A surface rich in glutamine, serine and charged residues is already well served by water, so a binder must replace the hydrogen bonds it displaces while finding nonpolar groups to bury. That was the problem posed by a site of helices and adjoining loops on eukaryotic translation initiation factor 3 subunit K from a flowering plant. All structures and binding changes described here were predicted by computation, and none was seen in an experiment.

The target sequence was: MGREREPQKPQQQQPPQQQQQQVSYTVDQLVAINPYNPDILSELENNVNEQVSSQTYSLDANLCLLRFYQFEPERMSTQIVARILVKALMAMPAPDFGLCLFLIPERVQMEEQFKTLIVLSHYLEVCLCLCNFSCSNVWSERSFTYLFHLQTGRFRQFWDEAAKSRHIVEAVPGFEQAIQSYAIHLLSLTYQKVPRSVLAEAINVEGLSLDKFLEHLVANSGWILEKGHGKGQLIVLPRKEFNHPELKKNTADGIPLEHITRIFPILG

The starting binder, a nanobody of 113 residues, was: QVQLQESGGGLVQAGGSLRLSCAASGNTLSDYRVGWYRQAPGKEREFVAAIYWYDIANYADSVKGRFTISRDNAKNTVYLQMNSLKPEDTAVYYCASSRYSYWGQGTQVTVSS

Predicted complex (target, then binder):
């Protein structure tokens, strides 16, 4: 009988009753029971795939899995890590992407798919910084116009980069809608009325598709379209209060404009 | 702590309509992403529709054009309007926040042929 590893199926030492009880266990409870059990890793990975297919999200479960990969790096699935990062992007303005990225080895971050995701997160973070900066200060018209062009350019850059990596981000259902809702929220904090062209670039929808998008929201969701003489269509977004601490900085003196231009030069 | 209550299910003939309601109790106003899901007997729970900030929505391919998700902030309620119902739509329907993975008892929808 040599070692007791394989022929000892009855020696798993798990009571049958506990196996039935595991149907109700959370991911955190499974890790606490046996953090070195290979089946716990599989359950965590299945949980990520379920988050994608069912369009749910659990940062705690995802951080648990990334920490497990730190202890067992030879078992890391880069496909699973990419899915975790895409879900974290969809959680903006929450800092989830940075939290996840901190747990990922630098050599993995240097792979092309992860470089792309990091670039995408950077564009979204810059948009958030610019929004906070605009909301925190009284600006001259010239300074506000400059900030407007910076923010609009970053959303265009985001969508252009996402289009190059469609196989990564579009494999996660709801990605487009999550980013669109984030972009609209930032615009609603920056503008009283949003020009149609600005909205089109921010949500990556134009032409007839944009007309259908707006028609539905005007009819059902309190959006208002105004005709501007010589200036094109203006859109009034319904004002909503959201409990997002990053967007409701209570004493944020935002980053000064000259610091933003040093960090994020305008590329045109 | 956050509780979502599904209601509005029932028995309906094929081609008919139902409106499901997902009412939030407690302090859930910070949750901007609410989804509808369904589980037929012997099958896995599947995504039906989700509503995001500013009422941006997406739908499963099997229900596009027939189902509409909407939100009434004054009532703190999310709706799923189901039109042109088919026997394949028979399932227990659940609502859940994408941020908080709490599953209730759901509401039964039965579509007879």
């Amino acid at each position: 009988m040599g070692r007791e590893r394989e022929p000892q199926k009855p020696q798993q030492q798990q009571p049958p009753q506990q196996q039935q009880q595991q149907v109700s266990y959370t991911v955190d409870q499974l890790v606490a029971i046996n953090p070195y059990n290979p089946d716990i890793l599989s359950e965590l990975e299945n949980n990520v795939n379920e988050q994608v297919s069912s369009q749910t999200y659990s940062l705690d479960a995802n951080l648990c899995l990334l920490r497990f990969y730190q202890f067992e790096p030879e078992r890391m699935s880069t496909q699973i890590v990419a899915r975790i990062l895409v879900k974290a992007l969809m959680a903006m303005p929450a800092p989830d992407f940075g939290l996840c990225l901190f747990l990922i080895p630098e050599r993995v971050q240097m792979e092309e798919q992860f470089k792309t995701l990091i670039v995408l997160s950077h564009y979204l973070e810059v948009c958030l910084c610019l929004c906070n900066f605009s909301c925190s200060n009284v600006w001259s018209e010239r300074s506000f116009t400059y900030l407007f062009h910076l923010q609009t350019g970053r959303f265009r850059q985001f969508w252009d980069e996402a289009a190059k990596s469609r196989h990564i981000v579009e494999a996660v259902p709801g990605f487009e809608q999550a980013i669109q809702s984030y972009a609209i929220h930032l615009l609603s904090l920056t503008y009283q009325k949003v020009p149609r062209s600005v909205l089109a670039e921010a949500i990556n929808v134009e032409g007839l598709s944009l007309d259908k998008f707006l028609e539905h929201l005007v009819a059902n969701s309190g959006w208002i379209l105004e005709k501007g003489h010589g200036k094109g269509q203006l859109i009034v977004l319904p004002r909503k209060e959201f409990n997002h601490p990053e967007l409701k900085k209570n004493t944020a003196d935002g980053i000064p404009l000259e610091h933003i231009t040093r960090i994020f030069p305008i590329l045109g | 702590q956050v509780q979502l209550q599904e209601s509005g299910g029932g028995l309906v003939q094929a081609g008919g309509s139902l409106r499901l309601s997902c009412a939030a109790s407690g302090n859930t106003l910070s949750d901007y992403r609410v989804g509808w899901y369904r589980q037929a007997p012997g099958k896995e729970r599947e995504f039906v529709a989700a509503i995001y900030w500013y009422d941006i929505a997406n739908y499963a391919d099997s229900v596009k054009g027939r189902f509409t998700i909407s939100r009434d902030n004054a009532k703190n309620t999310v709706y799923l309007q189901m039109n042109s119902l088919k026997p394949e739509d028979t399932a227990v329907y659940y609502c859940a926040s994408s941020r908080y993975s709490y599953w209730g008892q759901g509401t039964q929808v039965t579509v007879s042929s």

Numbering runs sequentially along each chain, without an antibody scheme, and all mutations were in the binder. At the outset, its CDR2 loop lay across target Q177, S181, I184 and H185, while framework residues Y37 and F47 covered target S54 and Q55. Each design was made from the running best and compared with it.

The first design carried R99→G in CDR3, and the predicted effect was negative. R99 had formed a salt bridge with target D96. Glycine has no side chain to pair with that carboxylate, and no reliable pose emerged, suggesting that the charge pair helped position the binder.

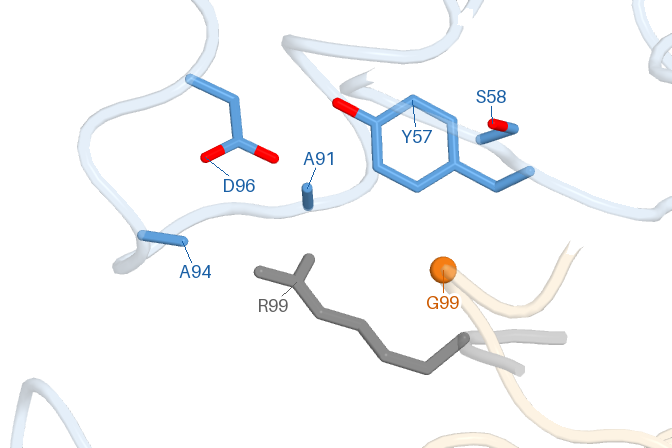
R99→G is shown near target D96 and A94, with the old side chain gray, the new one orange and target residues blue, as in all the close-ups. In every panel, a dashed line is a polar contact in that particular model; a bond that most other predictions lack is treated as absent in the text.

With N58→Y in CDR2, predicted affinity was lower. N58 had hydrogen-bonded to target Q55 and rested against Q177. Tyrosine kept the Q177 contact but bonded to target Q180 instead, and the binder shifted. Its I56 reached target L217 but left S181, and its F47 left target S54. The short amide probably suited the spacing better.

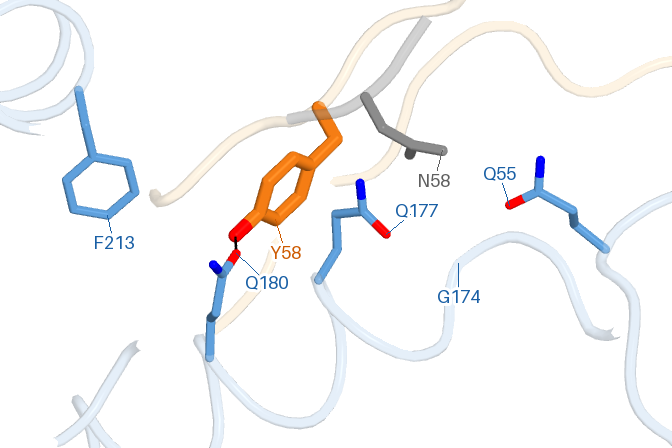
N58→Y is shown with target Q55, Q177 and Q180.

I56→F, also in CDR2, brought a large predicted loss. Isoleucine had nestled among target Q177, S181, I184 and F213, and with phenylalanine the binder could not be placed with confidence. Both residues are hydrophobic, so the likely difficulty was fitting a larger, flat ring into that space.

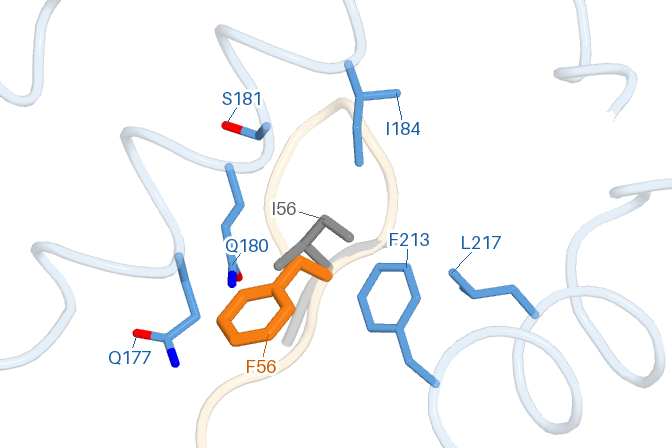
I56→F is overlaid on the earlier pose, among target Q177, S181, I184 and F213.

R33→G in CDR1 was far inferior by the score. R33 had no persistent contact with the target, yet the glycine variant had no dependable pose. The contacts did not explain this loss.

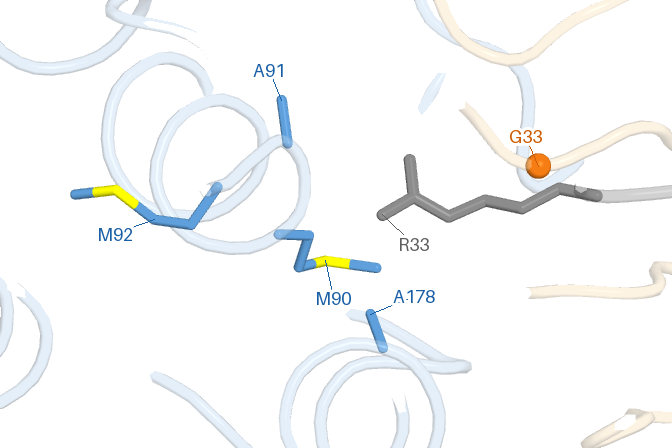
R33→G is shown near target M90, A91, M92 and A178.

For S30→G in CDR1, the predicted effect was positive. Serine had touched target N243, whereas glycine made no lasting contact. The binder moved, bringing its D31 against target K240 and breaking the hydrogen bond from its Y54 to target H185. Glycine allows backbone angles that other residues resist, which may have let the loop settle more comfortably. This design became the running best.

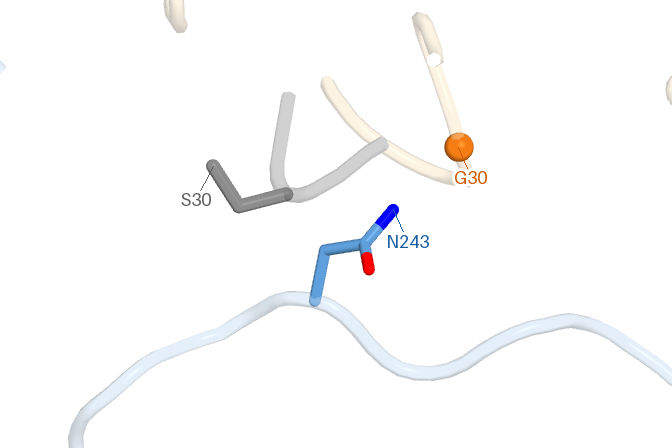
S30→G is shown near target N243, with the old binder overlaid on the new pose.

The next design combined D31→K with Y52→G, and predicted affinity was much lower. D31 had lain against target K240, and Y52 of CDR2 had covered target Q177, A178 and S181. No trustworthy pose remained. Either a positive charge beside a lysine or the removal of a broad ring could have been responsible.

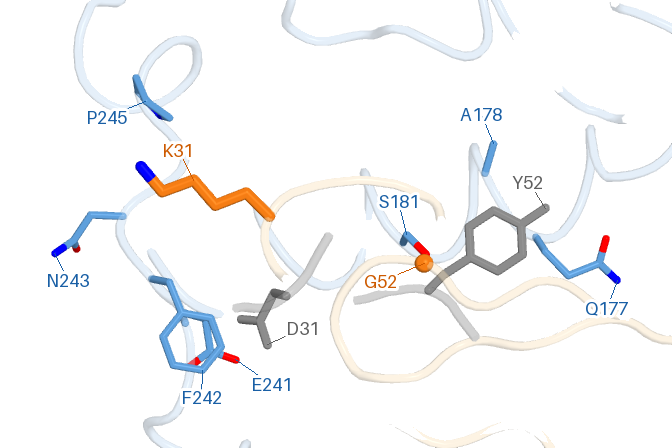
D31→K and Y52→G are shown with target Q177, A178, S181 and E241.

I56→T was expected to hurt severely. Threonine keeps the branching of isoleucine but is shorter and bears a hydroxyl, a poor match for target I184 and F213. Its placement was uncertain, as that of phenylalanine had been. Together, these variants suggested that the pocket selected for both shape and nonpolar character.

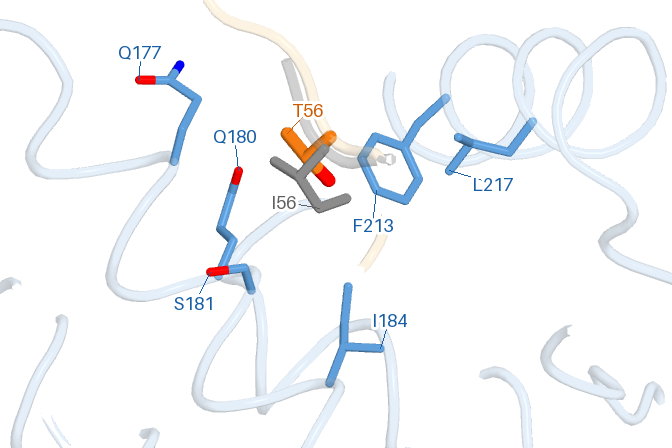
I56→T is overlaid on the earlier pose, with target Q177, S181, I184 and F213.

N58→Y was then tried in the G30 background, where it gave a large predicted loss. Asparagine had again bonded to target Q55 and leaned on Q177, but this time tyrosine yielded no credible arrangement. The bulky replacement had thus been disfavored in both settings.

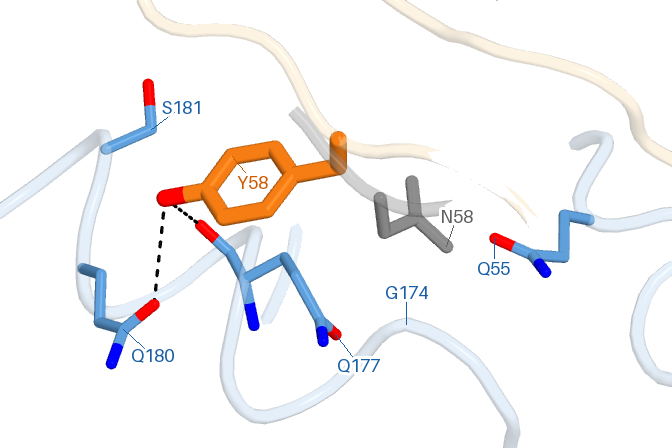
N58→Y is shown near target Q55, G174, Q177 and Q180.

The predicted effect of R33→S was strongly negative. In the running best, R33 now lay against target Q55 and hydrogen-bonded to its backbone. Serine was probably too short to do the same, and the pose became indeterminate. That bond had not been steady when glycine was tried, however, so arginine may also have supported the binder's own structure.

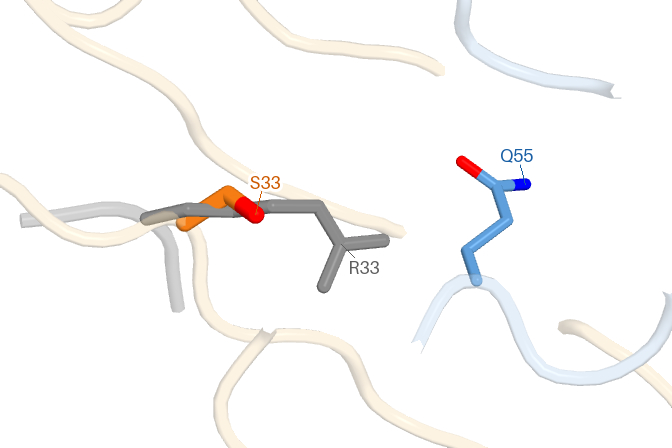
R33→S is shown beside target Q55.

Pairing G30→S with Y54→L in CDR2 made a design that was far inferior by the score. Neither residue at position 30 held a steady contact. Y54 had spanned target I184, H185, S188, P238 and K240, hydrogen-bonding to S188, whereas leucine retained only I184. The binder also shifted, separating its D31 from target K240. The missing ring and hydroxyl offered a plausible cause, but the serine could have contributed too.

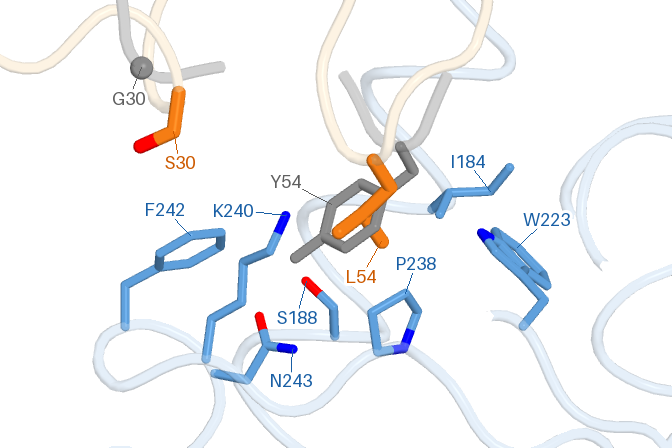
G30→S and Y54→L are shown with target I184, S188, P238 and K240.

D31→N together with D55→G in CDR2 produced a predicted gain. D31 had rested on target K240, and D55 had hydrogen-bonded to target S221. Afterward, N31 only grazed target S181, H185 and K240, and G55 only brushed L217 and S221. As the binder moved, its W53 left target P93, S181 and H185 for P238 and K240. Removing the carboxylates may have reduced the cost of shedding water, although neither mutation could be credited separately. Both were carried forward in the new running best.

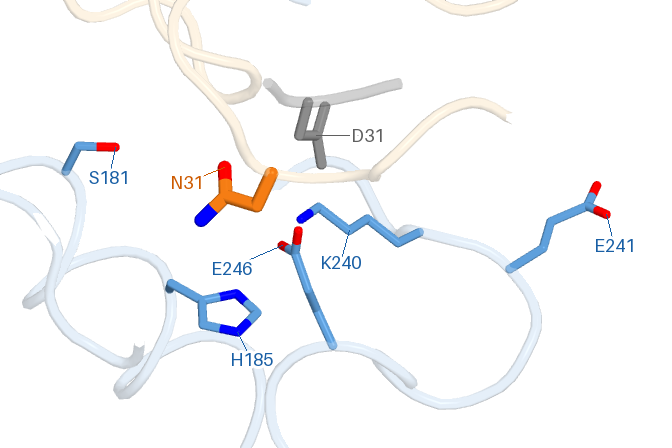
D31→N is shown with target S181, H185, K240 and E241.

With Y52→M and G55→R, predicted affinity fell sharply. Methionine kept none of tyrosine's contacts with target Q177, A178 and S181, while arginine, replacing the lightly touching glycine, bonded to the backbone of target N220. In the altered pose, binder R33 lost its bond to target Q55 and binder F47 left target S54. Replacing Y52 had again accompanied a large loss, though never as the sole mutation.

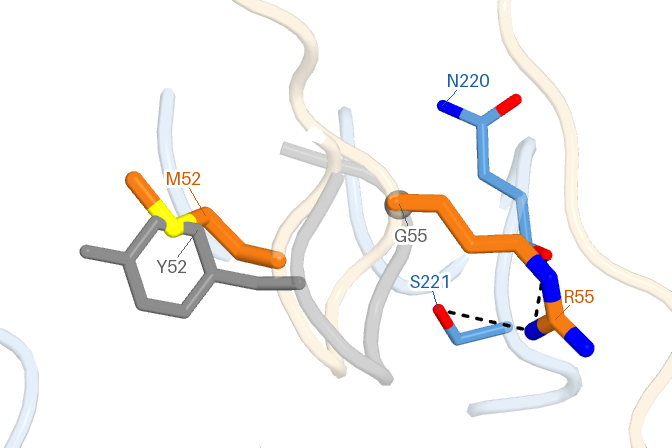
Y52→M and G55→R are shown near target N220 and S221, with the old binder overlaid on the new pose.

W53→M in CDR2 left predicted affinity essentially unchanged. Tryptophan had lain against target P238 and K240, and methionine kept only K240 as the pose adjusted. A flexible nonpolar chain apparently served about as well as the indole. The running best retained W53.

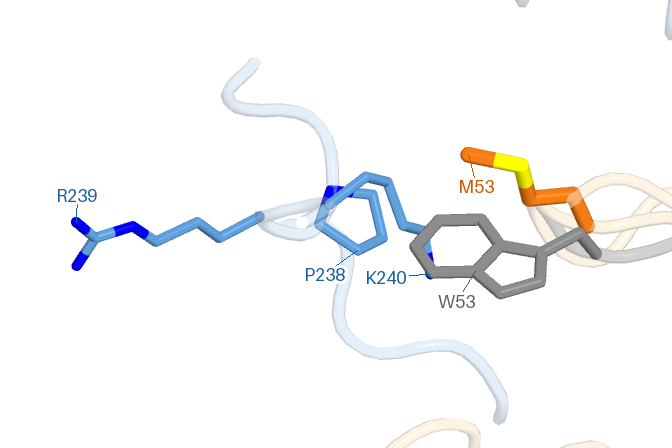
W53→M is shown with target P238, R239 and K240.

A57→I in CDR2 was superior by the score. Alanine had only skimmed target Q177, and isoleucine made similarly faint contact with Q177 and H216. Such light contacts explained little, although a branched residue might have steadied the backbone between binder I56 and N58. The mutation joined the running best.

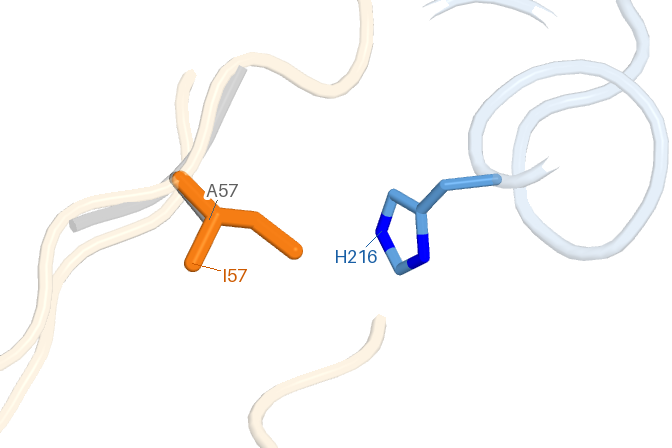
A57→I is shown near target H216.

Y54→Q was expected to hurt. Tyrosine had packed against target I184, H185 and S188, hydrogen-bonding to the latter two. Glutamine kept I184 and the backbone bond to target W223 but turned its polar contacts toward S181. The accompanying shift pulled binder I56 off target F213 and binder W53 off target P238. It also separated the like charges of binder E44 and target E50, evidently without compensating. Neither glutamine nor leucine had reproduced the reach of tyrosine.

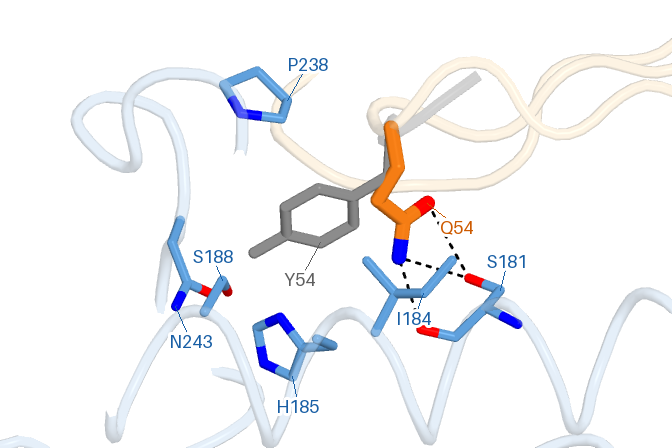
Y54→Q is shown with target S181, I184, H185 and S188.

The reversion G30→S, made alone, gave a large predicted loss. Neither residue engaged the target steadily, but the binder moved: its W53 exchanged target P238 for H185, and its I56 left target S181. This pointed again to an indirect effect through loop conformation, and cautioned against blaming the earlier paired loss on Y54→L alone.

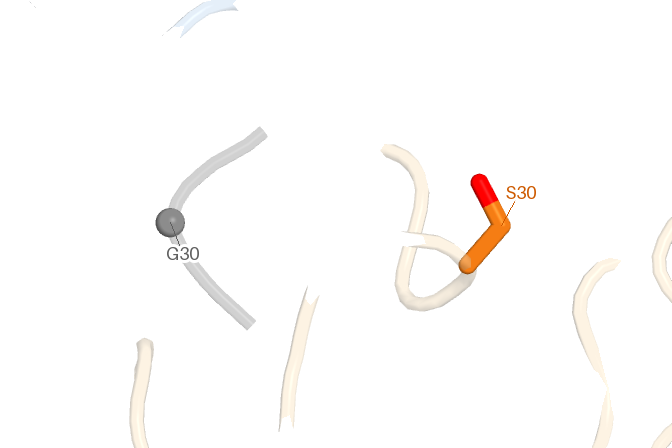
G30→S is shown with the old binder overlaid on the new pose and no target residue near enough to draw.

The best design overall carried S30→G, D31→N, D55→G and A57→I. It was far superior to the start by the score, and its interface was modelled with confidence.

Its sequence was: QVQLQESGGGLVQAGGSLRLSCAASGNTLGNYRVGWYRQAPGKEREFVAAIYWYGIINYADSVKGRFTISRDNAKNTVYLQMNSLKPEDTAVYYCASSRYSYWGQGTQVTVSS

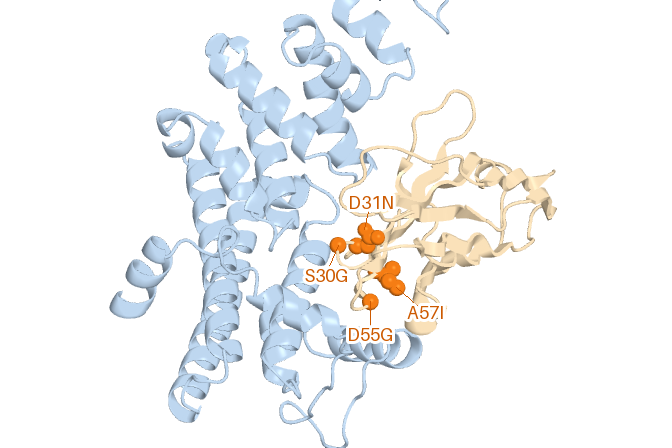
The final complex is shown with the target pale blue, the binder pale orange and side chains that differ from the start as orange spheres.

The predictions favored a binder centered on CDR2, with a branched hydrocarbon, I56, against target I184 and F213, and a ring bearing a hydroxyl, Y54, reaching target H185 and S188. They supported keeping Y52 over target Q177, A178 and S181, though that evidence came only from paired mutations. Around this core, they favored the small amide of N58 and the long side chain of R33 at target Q55, and the positive charge of R99 at target D96. Framework residues Y37, F47 and W103 covered target S54 to T56 but were never varied.

The favored mutations all lay at positions that ended up touching the target lightly or not at all: glycine at 30, isoleucine at 57, and the uncharged combination of N31 and G55. Position 53 accepted either tryptophan or methionine. By these predictions, the changes to avoid were an aromatic or small polar residue at 56, a bulky ring at 58, loss of the tyrosine at 54, truncation of R33 or R99, and serine at 30.